# Fitting a minibinder to the helices of E. coli Fic

The site considered here on Fic, a probable protein adenylyltransferase from Escherichia coli, posed a problem of mixed chemistry. Its helices displayed small alanines and greasy methionine and leucine side chains among charged glutamates and arginines. A binder had to cover the nonpolar surface without cutting those charges off from both water and polar partners.

All structures and binding outcomes below were computed, not measured.

Target sequence: MSDKFGEGRDPYLYPGLDIMRNRLNIRQQQRLEQAAYEMTALRAATIELGPLVRGLPHLRTIHRQLYQDIFDWAGQLREVDIYQGDTPFCHFAYIEKEGNALMQDLEEEGYLVGLEKAKFVERLAHYYCEINVLHPFRVGSGLAQRIFFEQLAIHAGYQLSWQGIEKEAWNQANQSGAMGDLTALQMIFSKVVSEAGESE

Starting 90-residue minibinder: MITEEEFKEMVEDIFRNRLKGAAPLGPDALEKALRRFYRAFKEYLKTHEFHGGADLSPEDLKSRLEIVEEVYQKFKQKVEDLRAGKELEL

Predicted complex (target, then binder):
């Protein structure tokens, strides 16, 4: 079961296909995923990490920058429910309210500026997990939040390096985090986070 | 996948726009901007993160990295030409 609405009822999909409508008119899943991978990699490289604009509007801006060549709805919060396996992400009607509340909490914590590394890792893992559970876009939430937190880390005096992180370990850590156990995610972030200027 | 020519044109357009923005700062600043962008391109192409689905095959990744290298060298030469007193042609 690919979605809650069944085939042909999800407005994001081509009728009768389990494939996202897209500006490239690609009707084959693997081709779309590969094109999206390389096009979003190019767009990601254009996003400056120095400027910081905060809140849910900033996350939406990142998504629009990443996906503007692929989806007409780039930067828009999703209007359908989506799932990881049988587990739903945030109900679409609540994304804006819950997202704004989460961003308010982050702002009240000073966007994690001034924390020692161990505490920064702990709080980063918490907010990364919360935004991942929110999952505010139909596709592309992961890359958008990666860049959001890369920007956040720079202003907190850290940097994130994703080399050497195993994809399945990352997926399992996020799954456990969504169920309330952040241990694996914190372990990964302890490797990902370094002080700014330690690597290029 | 988009075609190699489509990919190359996107890379060239991005480098061209970067050079236009940094041109008033001179050839050293231009070279720094190009190098930073070149490294960011390679990093995002190599790291298959979180959006799921198919990563590029090793062969396709190699092809895309070679195109990024080719375009980088082309625009680096344009900066060297500017340093030598030639016109910056974008």
């Amino acid at each position: 079961m690919s979605d809650k609405f069944g085939e042909g009822r999800d407005p994001y999909l081509y009728p009768g296909l389990d494939i996202m409508r897209n500006r490239l008119n690609i009707r084959q899943q693997q081709r779309l995923e590969q094109a999206a991978y390389e096009m979003t990699a190019l767009r990601a490289a254009t996003i400056e990490l120095g400027p910081l604009v905060r809140g849910l509007p900033h996350l939406r801006t990142i998504h629009r920058q990443l996906y503007q060549d692929i989806f007409d709805w780039a930067g828009q919060l999703r209007e359908v429910d989506i799932y990881q396996g049988d587990t739903p992400f945030c109900h679409f009607a609540y994304i804006e309210k819950e997202g704004n509340a989460l961003m308010q909490d982050l702002e009240e914590e000073g966007y994690l500026v001034g924390l020692e590394k161990a505490k920064f890792v702990e709080r980063l893992a918490h907010y990364y997990c919360e935004i991942n559970v929110l999952h505010p876009f139909r596709v592309g939430s992961g890359l958008a939040q990666r860049i959001f937190f890369e920007q956040l880390a720079i202003h907190a005096g850290y940097q994130l390096s994703w080399q050497g992180i195993e994809k399945e370990a990352w997926n399992q850590a996020n799954q456990s985090g969504a169920m309330g156990d952040l241990t694996a995610l914190q372990m990964i972030f302890s490797k990902v986070v370094s002080e700014a200027g330690e690597s290029e | 996948m988009i075609t190699e020519e489509e990919f190359k044109e996107m890379v060239e357009d991005i480098f061209r726009n970067r050079l236009k923005g940094a041109a008033p700062l001179g050839p050293d600043a231009l070279e720094k901007a190009l190098r930073r962008f070149y490294r960011a391109f390679k990093e995002y192409l190599k790291t298959h993160e979180f959006h799921g689905g198919a990563d590029l095959s090793p062969e396709d990744l190699k092809s895309r990295l070679e195109i990024v290298e080719e375009v980088y060298q082309k625009f680096k030469q344009k900066v060297e030409d500017l340093r030598a007193g030639k016109e910056l042609e974008l």

Each variant was ranked against the parent sequence, meaning the best design up to that point, and its mutations were carried forward only where stated. Mutations always refer to the binder, while abbreviated residues such as Leu42 belong to the target unless marked otherwise.

## The N-terminus and the second helix

The first variant changed methionine 1 to lysine and arginine 39 to histidine. The old residues only grazed Arg31 and Glu200, respectively. The pair was predicted to be tolerated. Lysine settled against Gln34 and histidine found no steady partner, suggesting that little had depended on either original side chain.

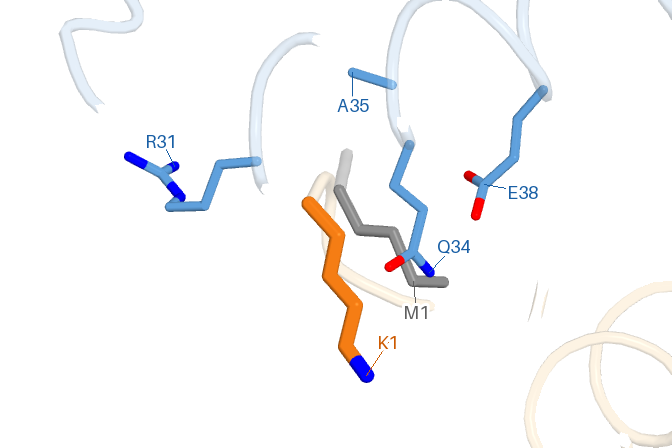
Methionine 1 to lysine near Arg31 and Gln34, with the old side chain gray, the new one orange and target residues blue. The close-ups each come from a single predicted structure, whose polar contacts are dashed; some don't hold up in repeat predictions, and the text doesn't count them.

Histidine 48 to alanine came with glutamate 49 to proline, late in the second helix, where the histidine rested on Tyr37 and the glutamate brushed it. This variant scored about level with the parent sequence. Both replacements lay against Tyr37, which may have offset proline's usual cost in a helix.

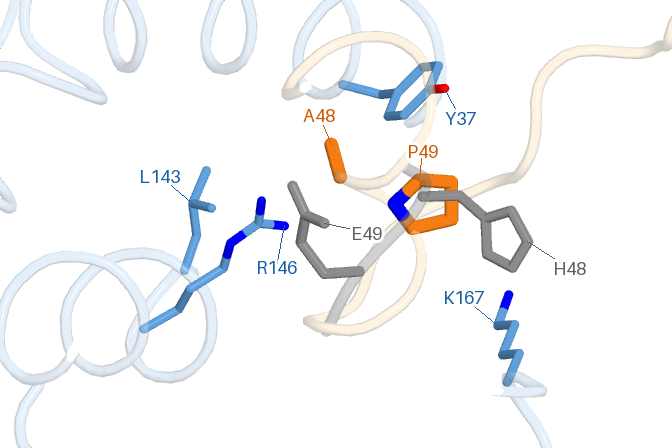
Histidine 48 to alanine and glutamate 49 to proline, with Tyr37, Leu143 and Arg146.

## The first helix and the loop before it

Methionine 10 to phenylalanine altered a first-helix residue that lay against Met39 and Leu42. The mutation was predicted to strengthen binding greatly, and this variant became the parent sequence. The ring kept both contacts and also reached Arg43 and Asp69. A broad, rigid side chain probably covered this patch more fully than flexible methionine could.

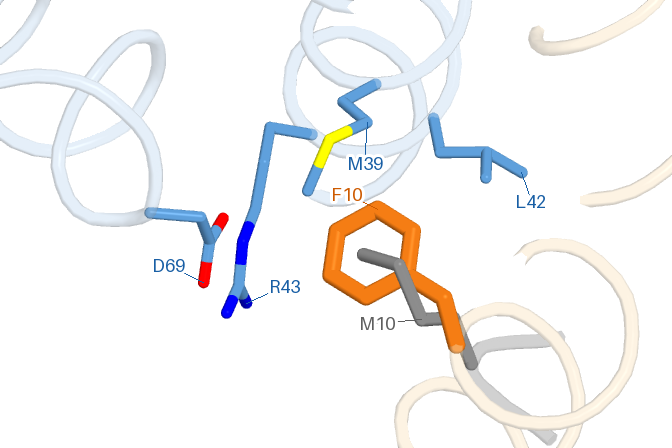
Methionine 10 to phenylalanine among Met39, Leu42, Arg43 and Asp69.

Next came isoleucine 2 to leucine, in the opening loop. Isoleucine touched Met39 and hydrogen-bonded through its backbone to Glu38. The variant scored below the parent sequence. Leucine kept these interactions and added packing on Ala35 and Glu38, so local contacts did not explain the drop, although the binder's Met1, Val11 and Phe37 each lost packing.

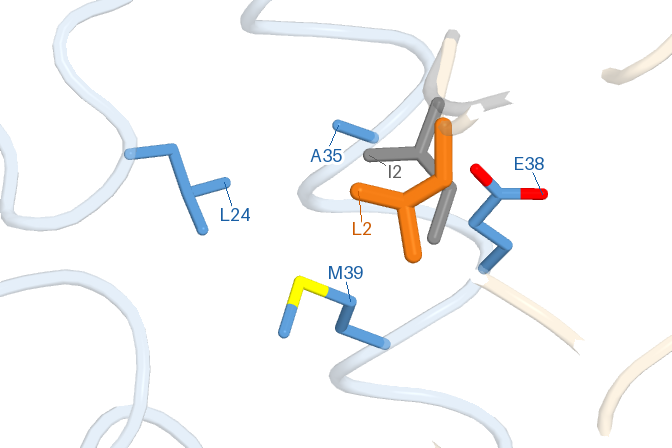
Isoleucine 2 to leucine beside Ala35, Glu38 and Met39.

Isoleucine 2 to leucine was then paired with glutamate 43 to aspartate, at a second-helix position that skimmed Arg146 and the loop from Ser161 to Gln163. Together they were predicted to be tolerated. Leucine sat as before, while aspartate formed a salt bridge with Arg146 that perhaps compensated for it.

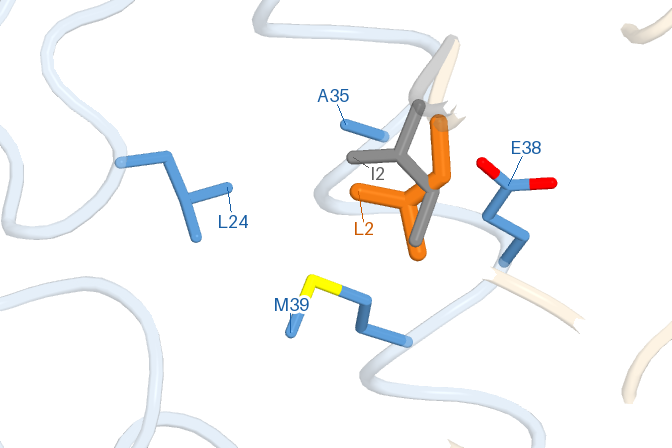
Isoleucine 2 to leucine in the paired variant, with Ala35, Glu38 and Met39.

## Around Trp170 and Glu48

Phenylalanine 50 to histidine replaced a second-helix ring nestled among Trp162, Ile165, Lys167 and Trp170. This was predicted to weaken binding. Of those partners, histidine retained only Lys167. In this setting, the smaller, more polar ring apparently gave up useful hydrophobic contact.

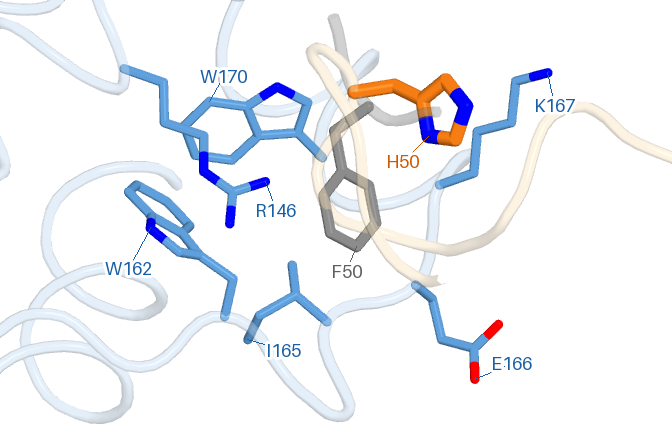
Phenylalanine 50 to histidine, with Trp162, Ile165, Lys167 and Trp170.

On the first helix, arginine 18 to tyrosine changed a residue that formed a salt bridge with Glu48. The mutation was predicted to be damaging, though with some doubt. Tyrosine leaned on Thr46 and Glu48 and hydrogen-bonded to the latter, but a neutral hydroxyl may have been a poor substitute for a complementary charge.

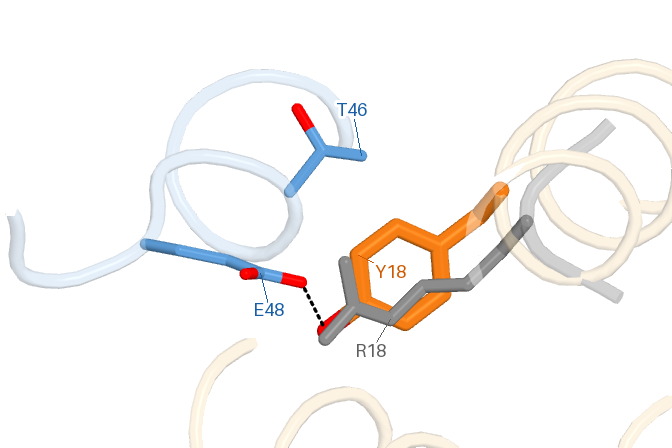
Arginine 18 to tyrosine next to Thr46 and Glu48.

## Along the target helix from Glu33 to Ala45

One variant combined arginine 39 to glutamate, tyrosine 44 to phenylalanine and glutamate 49 to aspartate. The arginine grazed Glu200 and the original glutamate touched Tyr37. The tyrosine lay among Ala41, Ala44, Ala45, Leu143, Arg146 and Ile147, hydrogen-bonding to Glu150. Predicted binding was essentially unchanged. Phenylalanine kept only the alanines and the new acids made little contact, so the hydroxyl seemed dispensable.

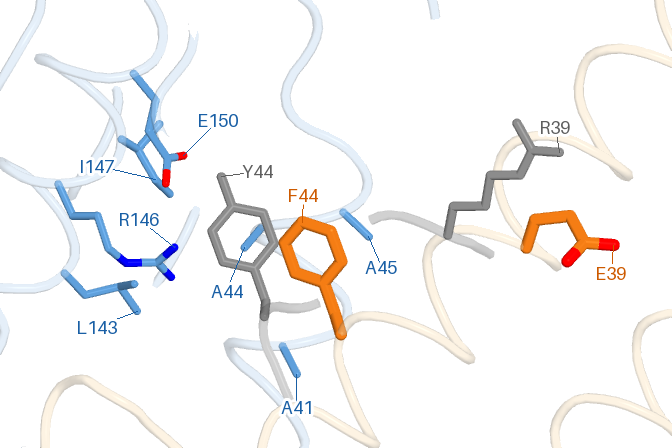
Tyrosine 44 to phenylalanine and arginine 39 to glutamate, with Ala41, Ala44, Ala45 and Glu150.

Isoleucine 14 to alanine was tested with glycine 53 to valine. The first-helix isoleucine rested on Leu42, while the loop glycine scarcely reached Tyr37 and Lys167. The result scored far below the parent sequence. Alanine still touched Leu42 and valine met Glu33, Ala36 and Tyr37, but the binder shifted on the target. Lost bulk in the helix, added bulk in the loop, or both could have been responsible.

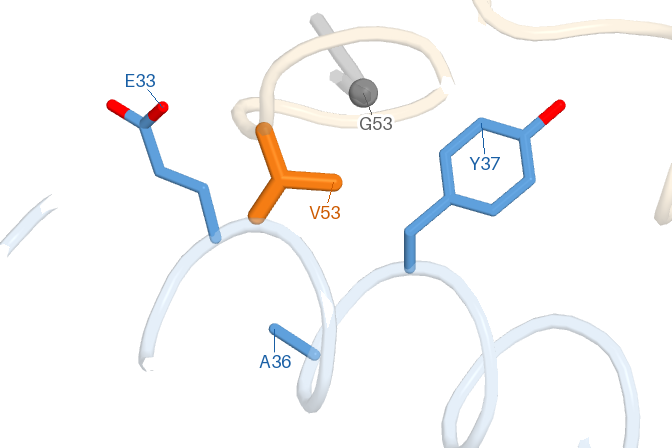
Glycine 53 to valine beside Glu33, Ala36 and Tyr37.

In the second helix, phenylalanine 41 to alanine accompanied lysine 46 to glutamate. The ring had pressed on Ala41 and Leu42, and the lysine had brushed Tyr37. The pair was predicted to be advantageous and was carried forward. Alanine made little contact, glutamate hydrogen-bonded to Gln163, and the binder's Ile14 and Leu45 reached Thr46 and Leu42, respectively. Relief of crowding and the new polar bond were both plausible causes, and neither mutation was tested alone.

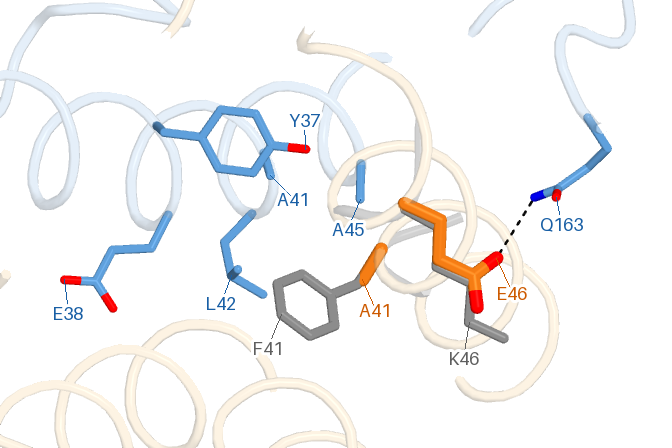
Phenylalanine 41 to alanine and lysine 46 to glutamate, with the target's Tyr37, Ala41, Leu42 and Gln163.

## The surface around Arg146

Histidine 51 to methionine changed a second-helix residue that hydrogen-bonded to Tyr128 and touched Gly142, Arg146 and Trp170. It scored about the same as the new parent sequence. Methionine lost the bond but kept the packing and added Trp162, plausibly an even trade.

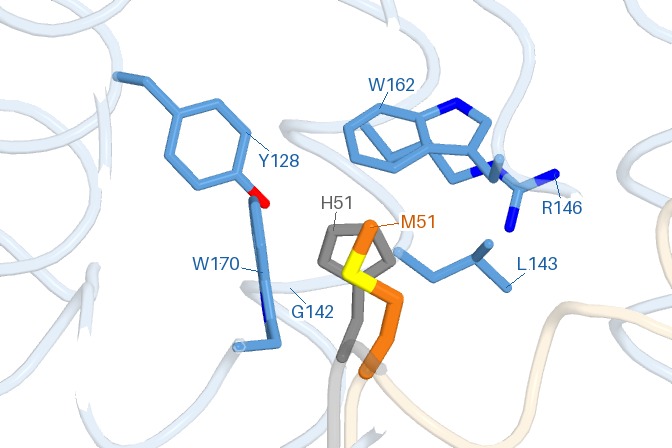
Histidine 51 to methionine, with Tyr128, Arg146, Trp162 and Trp170.

Methionine 1 to lysine and phenylalanine 50 to histidine returned alongside phenylalanine 10 to tyrosine. The methionine contacted Arg31, Gln34 and Glu38, and the rings occupied their patches at Trp170 and Leu42, respectively. The combination was predicted to be tolerated. Lysine kept Arg31 and Gln34, and tyrosine hydrogen-bonded to Arg43 and Asp69. Histidine now held Trp170 and bonded to the backbone of Ile165 and Lys167. These interactions may have offset the penalty it had carried alone.

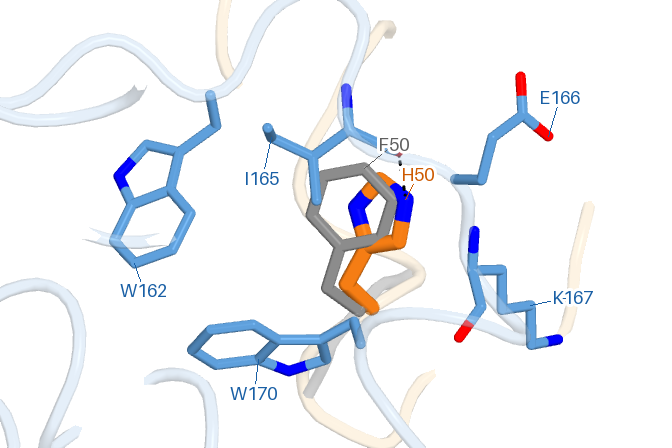
Phenylalanine 50 to histidine in the combined variant, near Ile165, Lys167 and Trp170.

Another variant joined arginine 39 to histidine, tyrosine 44 to tryptophan and glutamate 49 to valine. The originals contacted Glu200, the alanine-lined patch by Glu150, and Tyr37, respectively. Predicted binding hardly moved. Histidine let go of Glu200, tryptophan covered the patch without bonding to Glu150, and valine met Ile165, Lys167 and Trp170. The patch appeared roomy enough for a larger aromatic.

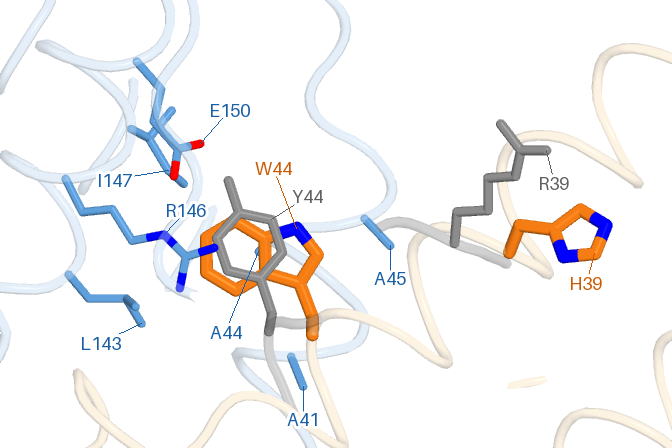
Tyrosine 44 to tryptophan and arginine 39 to histidine, with Ala44, Ala45, Ile147 and Glu150.

Glutamate 43 to aspartate was next combined with phenylalanine 50 to leucine, altering a glancing contact near Arg146 and the ring beside Trp162 and Trp170. This scored on a par with the parent sequence. Aspartate paired with Arg146 and hydrogen-bonded to Gln163. Leucine preserved all the ring's partners, suggesting that an aliphatic side chain could serve here too.

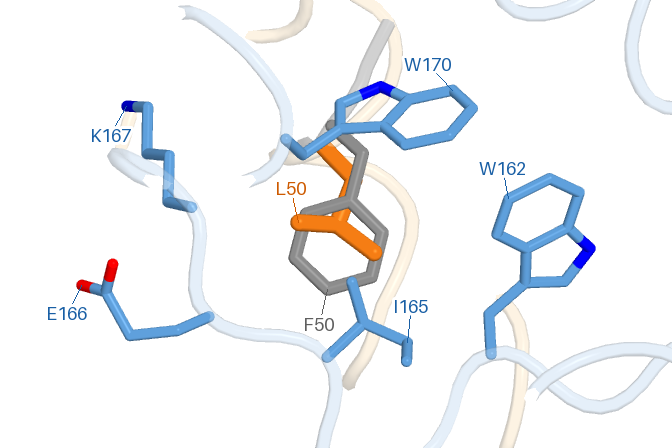
Phenylalanine 50 to leucine among Trp162, Ile165, Lys167 and Trp170.

Histidine 51 to aspartate put an acid in place of the ring that contacted Tyr128, Gly142, Arg146 and Trp170. It was predicted to be tolerated. Aspartate sat against Gly142 and Leu143 and hydrogen-bonded to the latter's backbone. Polar and nonpolar residues alike could apparently find partners here.

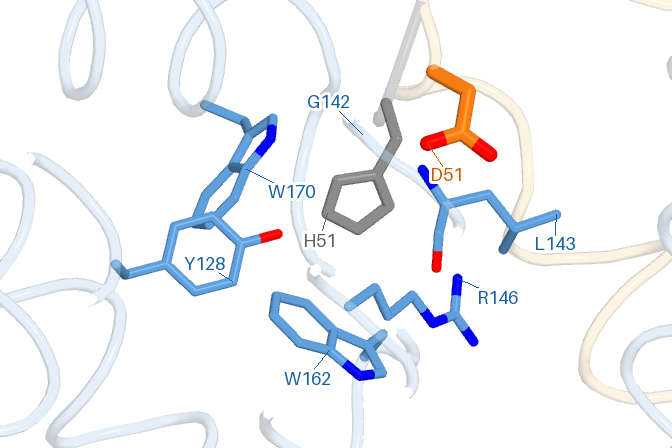
Histidine 51 to aspartate near Tyr128, Gly142 and Leu143.

## Tyr37, Leu143 and their neighbors

Histidine 48 to methionine came with histidine 51 to phenylalanine. The first histidine touched Tyr37, Ala41 and Leu143 and hydrogen-bonded to Thr40 and the Tyr37 backbone, while the second bonded to Tyr128. The variant scored close to the parent sequence. Those bonds disappeared, but methionine kept the packing and phenylalanine added Leu143 and Trp162, possibly balancing the loss.

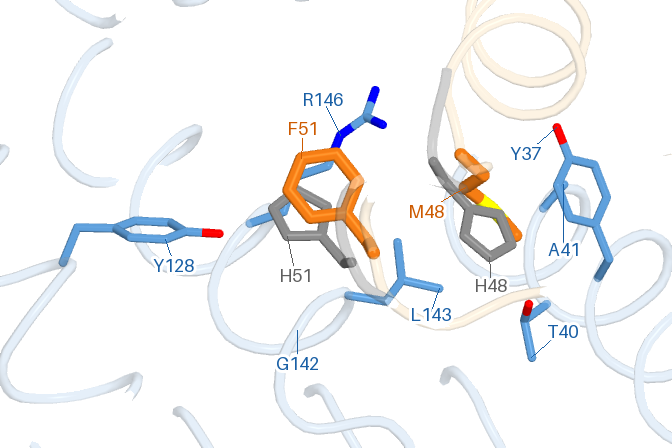
Histidine 48 to methionine and histidine 51 to phenylalanine, with Tyr37, Thr40, Tyr128 and Leu143.

Isoleucine 2 to leucine, tyrosine 44 to phenylalanine and histidine 51 to aspartate were then combined, replacing residues whose partners included Met39, Glu150 and Tyr128, respectively. The set was predicted to be neutral. Leucine added packing on Glu38, phenylalanine kept its patch apart from Glu150, and aspartate formed a salt bridge with Arg146. Gains and losses may have cancelled.

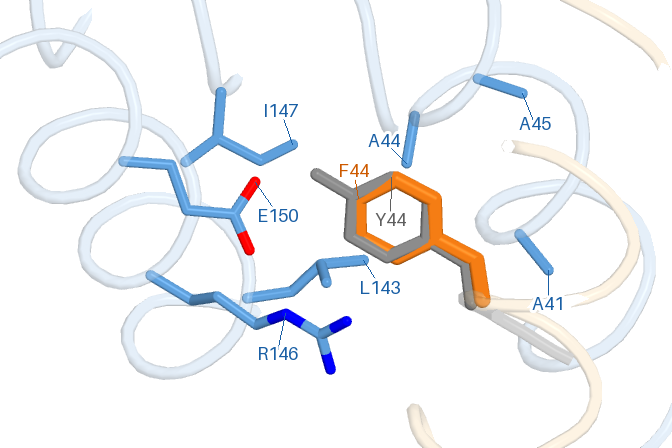
Tyrosine 44 to phenylalanine, with Ala41, Leu143, Ile147 and Glu150.

Histidine 48 to isoleucine, on its own, replaced the ring that bonded to Thr40 and the Tyr37 backbone. Predicted binding stayed about the same. Isoleucine packed against Tyr37, Ala41 and Leu143 without those bonds, implying that they had offered little net benefit.

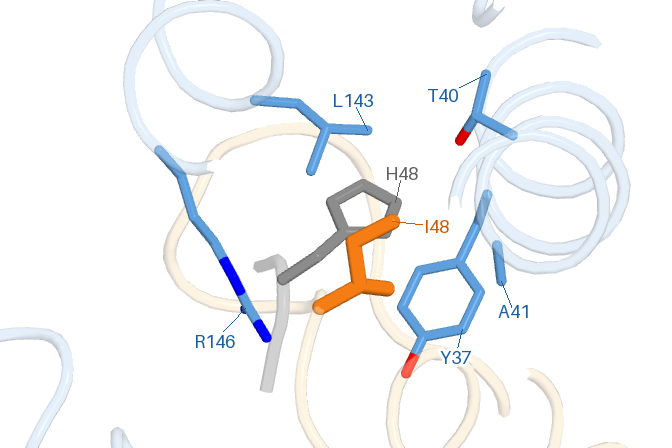
Histidine 48 to isoleucine beside Tyr37, Thr40, Ala41 and Leu143.

Isoleucine 2 to leucine also appeared with histidine 48 to glycine and glycine 52 to threonine. The isoleucine touched Glu38 and Met39, the histidine lay between Tyr37 and Leu143, and the original glycine had no steady partner. This variant scored above the parent sequence and replaced it. Leucine again added packing on Glu38, the new glycine only grazed Tyr37, and threonine rested on that ring from the end of the second helix. The binder's Phe50 and His51 gained interactions with Arg146. Moving bulk along the helix may have improved the fit, but no single mutation could be credited.

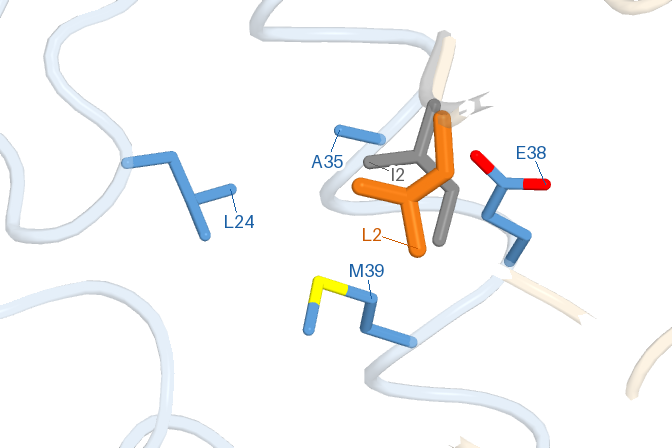
Isoleucine 2 to leucine, shown with Leu24, Ala35, Glu38 and Met39.

## The whole interface

That last variant was the best overall and scored far above the starting design. It carried isoleucine 2 to leucine, methionine 10 to phenylalanine, phenylalanine 41 to alanine, lysine 46 to glutamate, histidine 48 to glycine and glycine 52 to threonine.

Final sequence: MLTEEEFKEFVEDIFRNRLKGAAPLGPDALEKALRRFYRAAKEYLETGEFHTGADLSPEDLKSRLEIVEEVYQKFKQKVEDLRAGKELEL

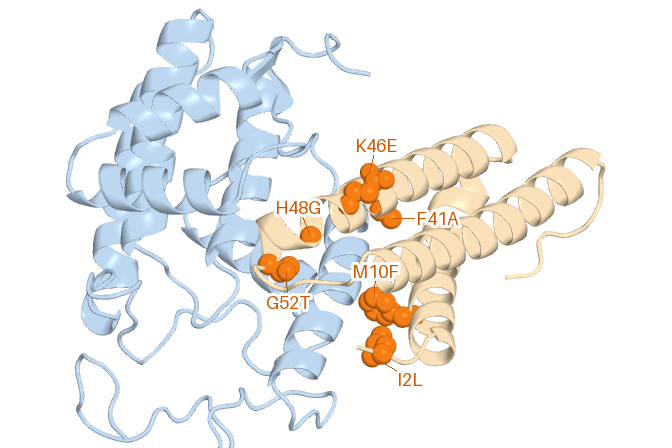
The final complex, with the target pale blue, the binder pale orange and side chains that differ from the start as orange spheres.

The predictions favored a binder that covered Met39 and Leu42 with hydrophobic side chains, above all an aromatic ring at binder position 10, supported by positions 7, 11 and 14. Every aromatic tried at binder position 44 fitted the alanine-lined patch. Position 50 suited phenylalanine or leucine against the target's tryptophans, whereas histidine depended on context. At the rim, the binder's Arg18 was probably worth keeping opposite Glu48, and its Arg36 and Arg64 also paired with target glutamates.

Binder positions 39, 48, 49 and 51 accepted varied chemistry. Small residues at 41 and 48 were favored as parts of combinations that included glutamate at 46 and threonine at 52, respectively. The predictions argued against leucine at 2 or histidine at 50 as lone changes, and most strongly against shrinking position 14 while adding bulk at 53.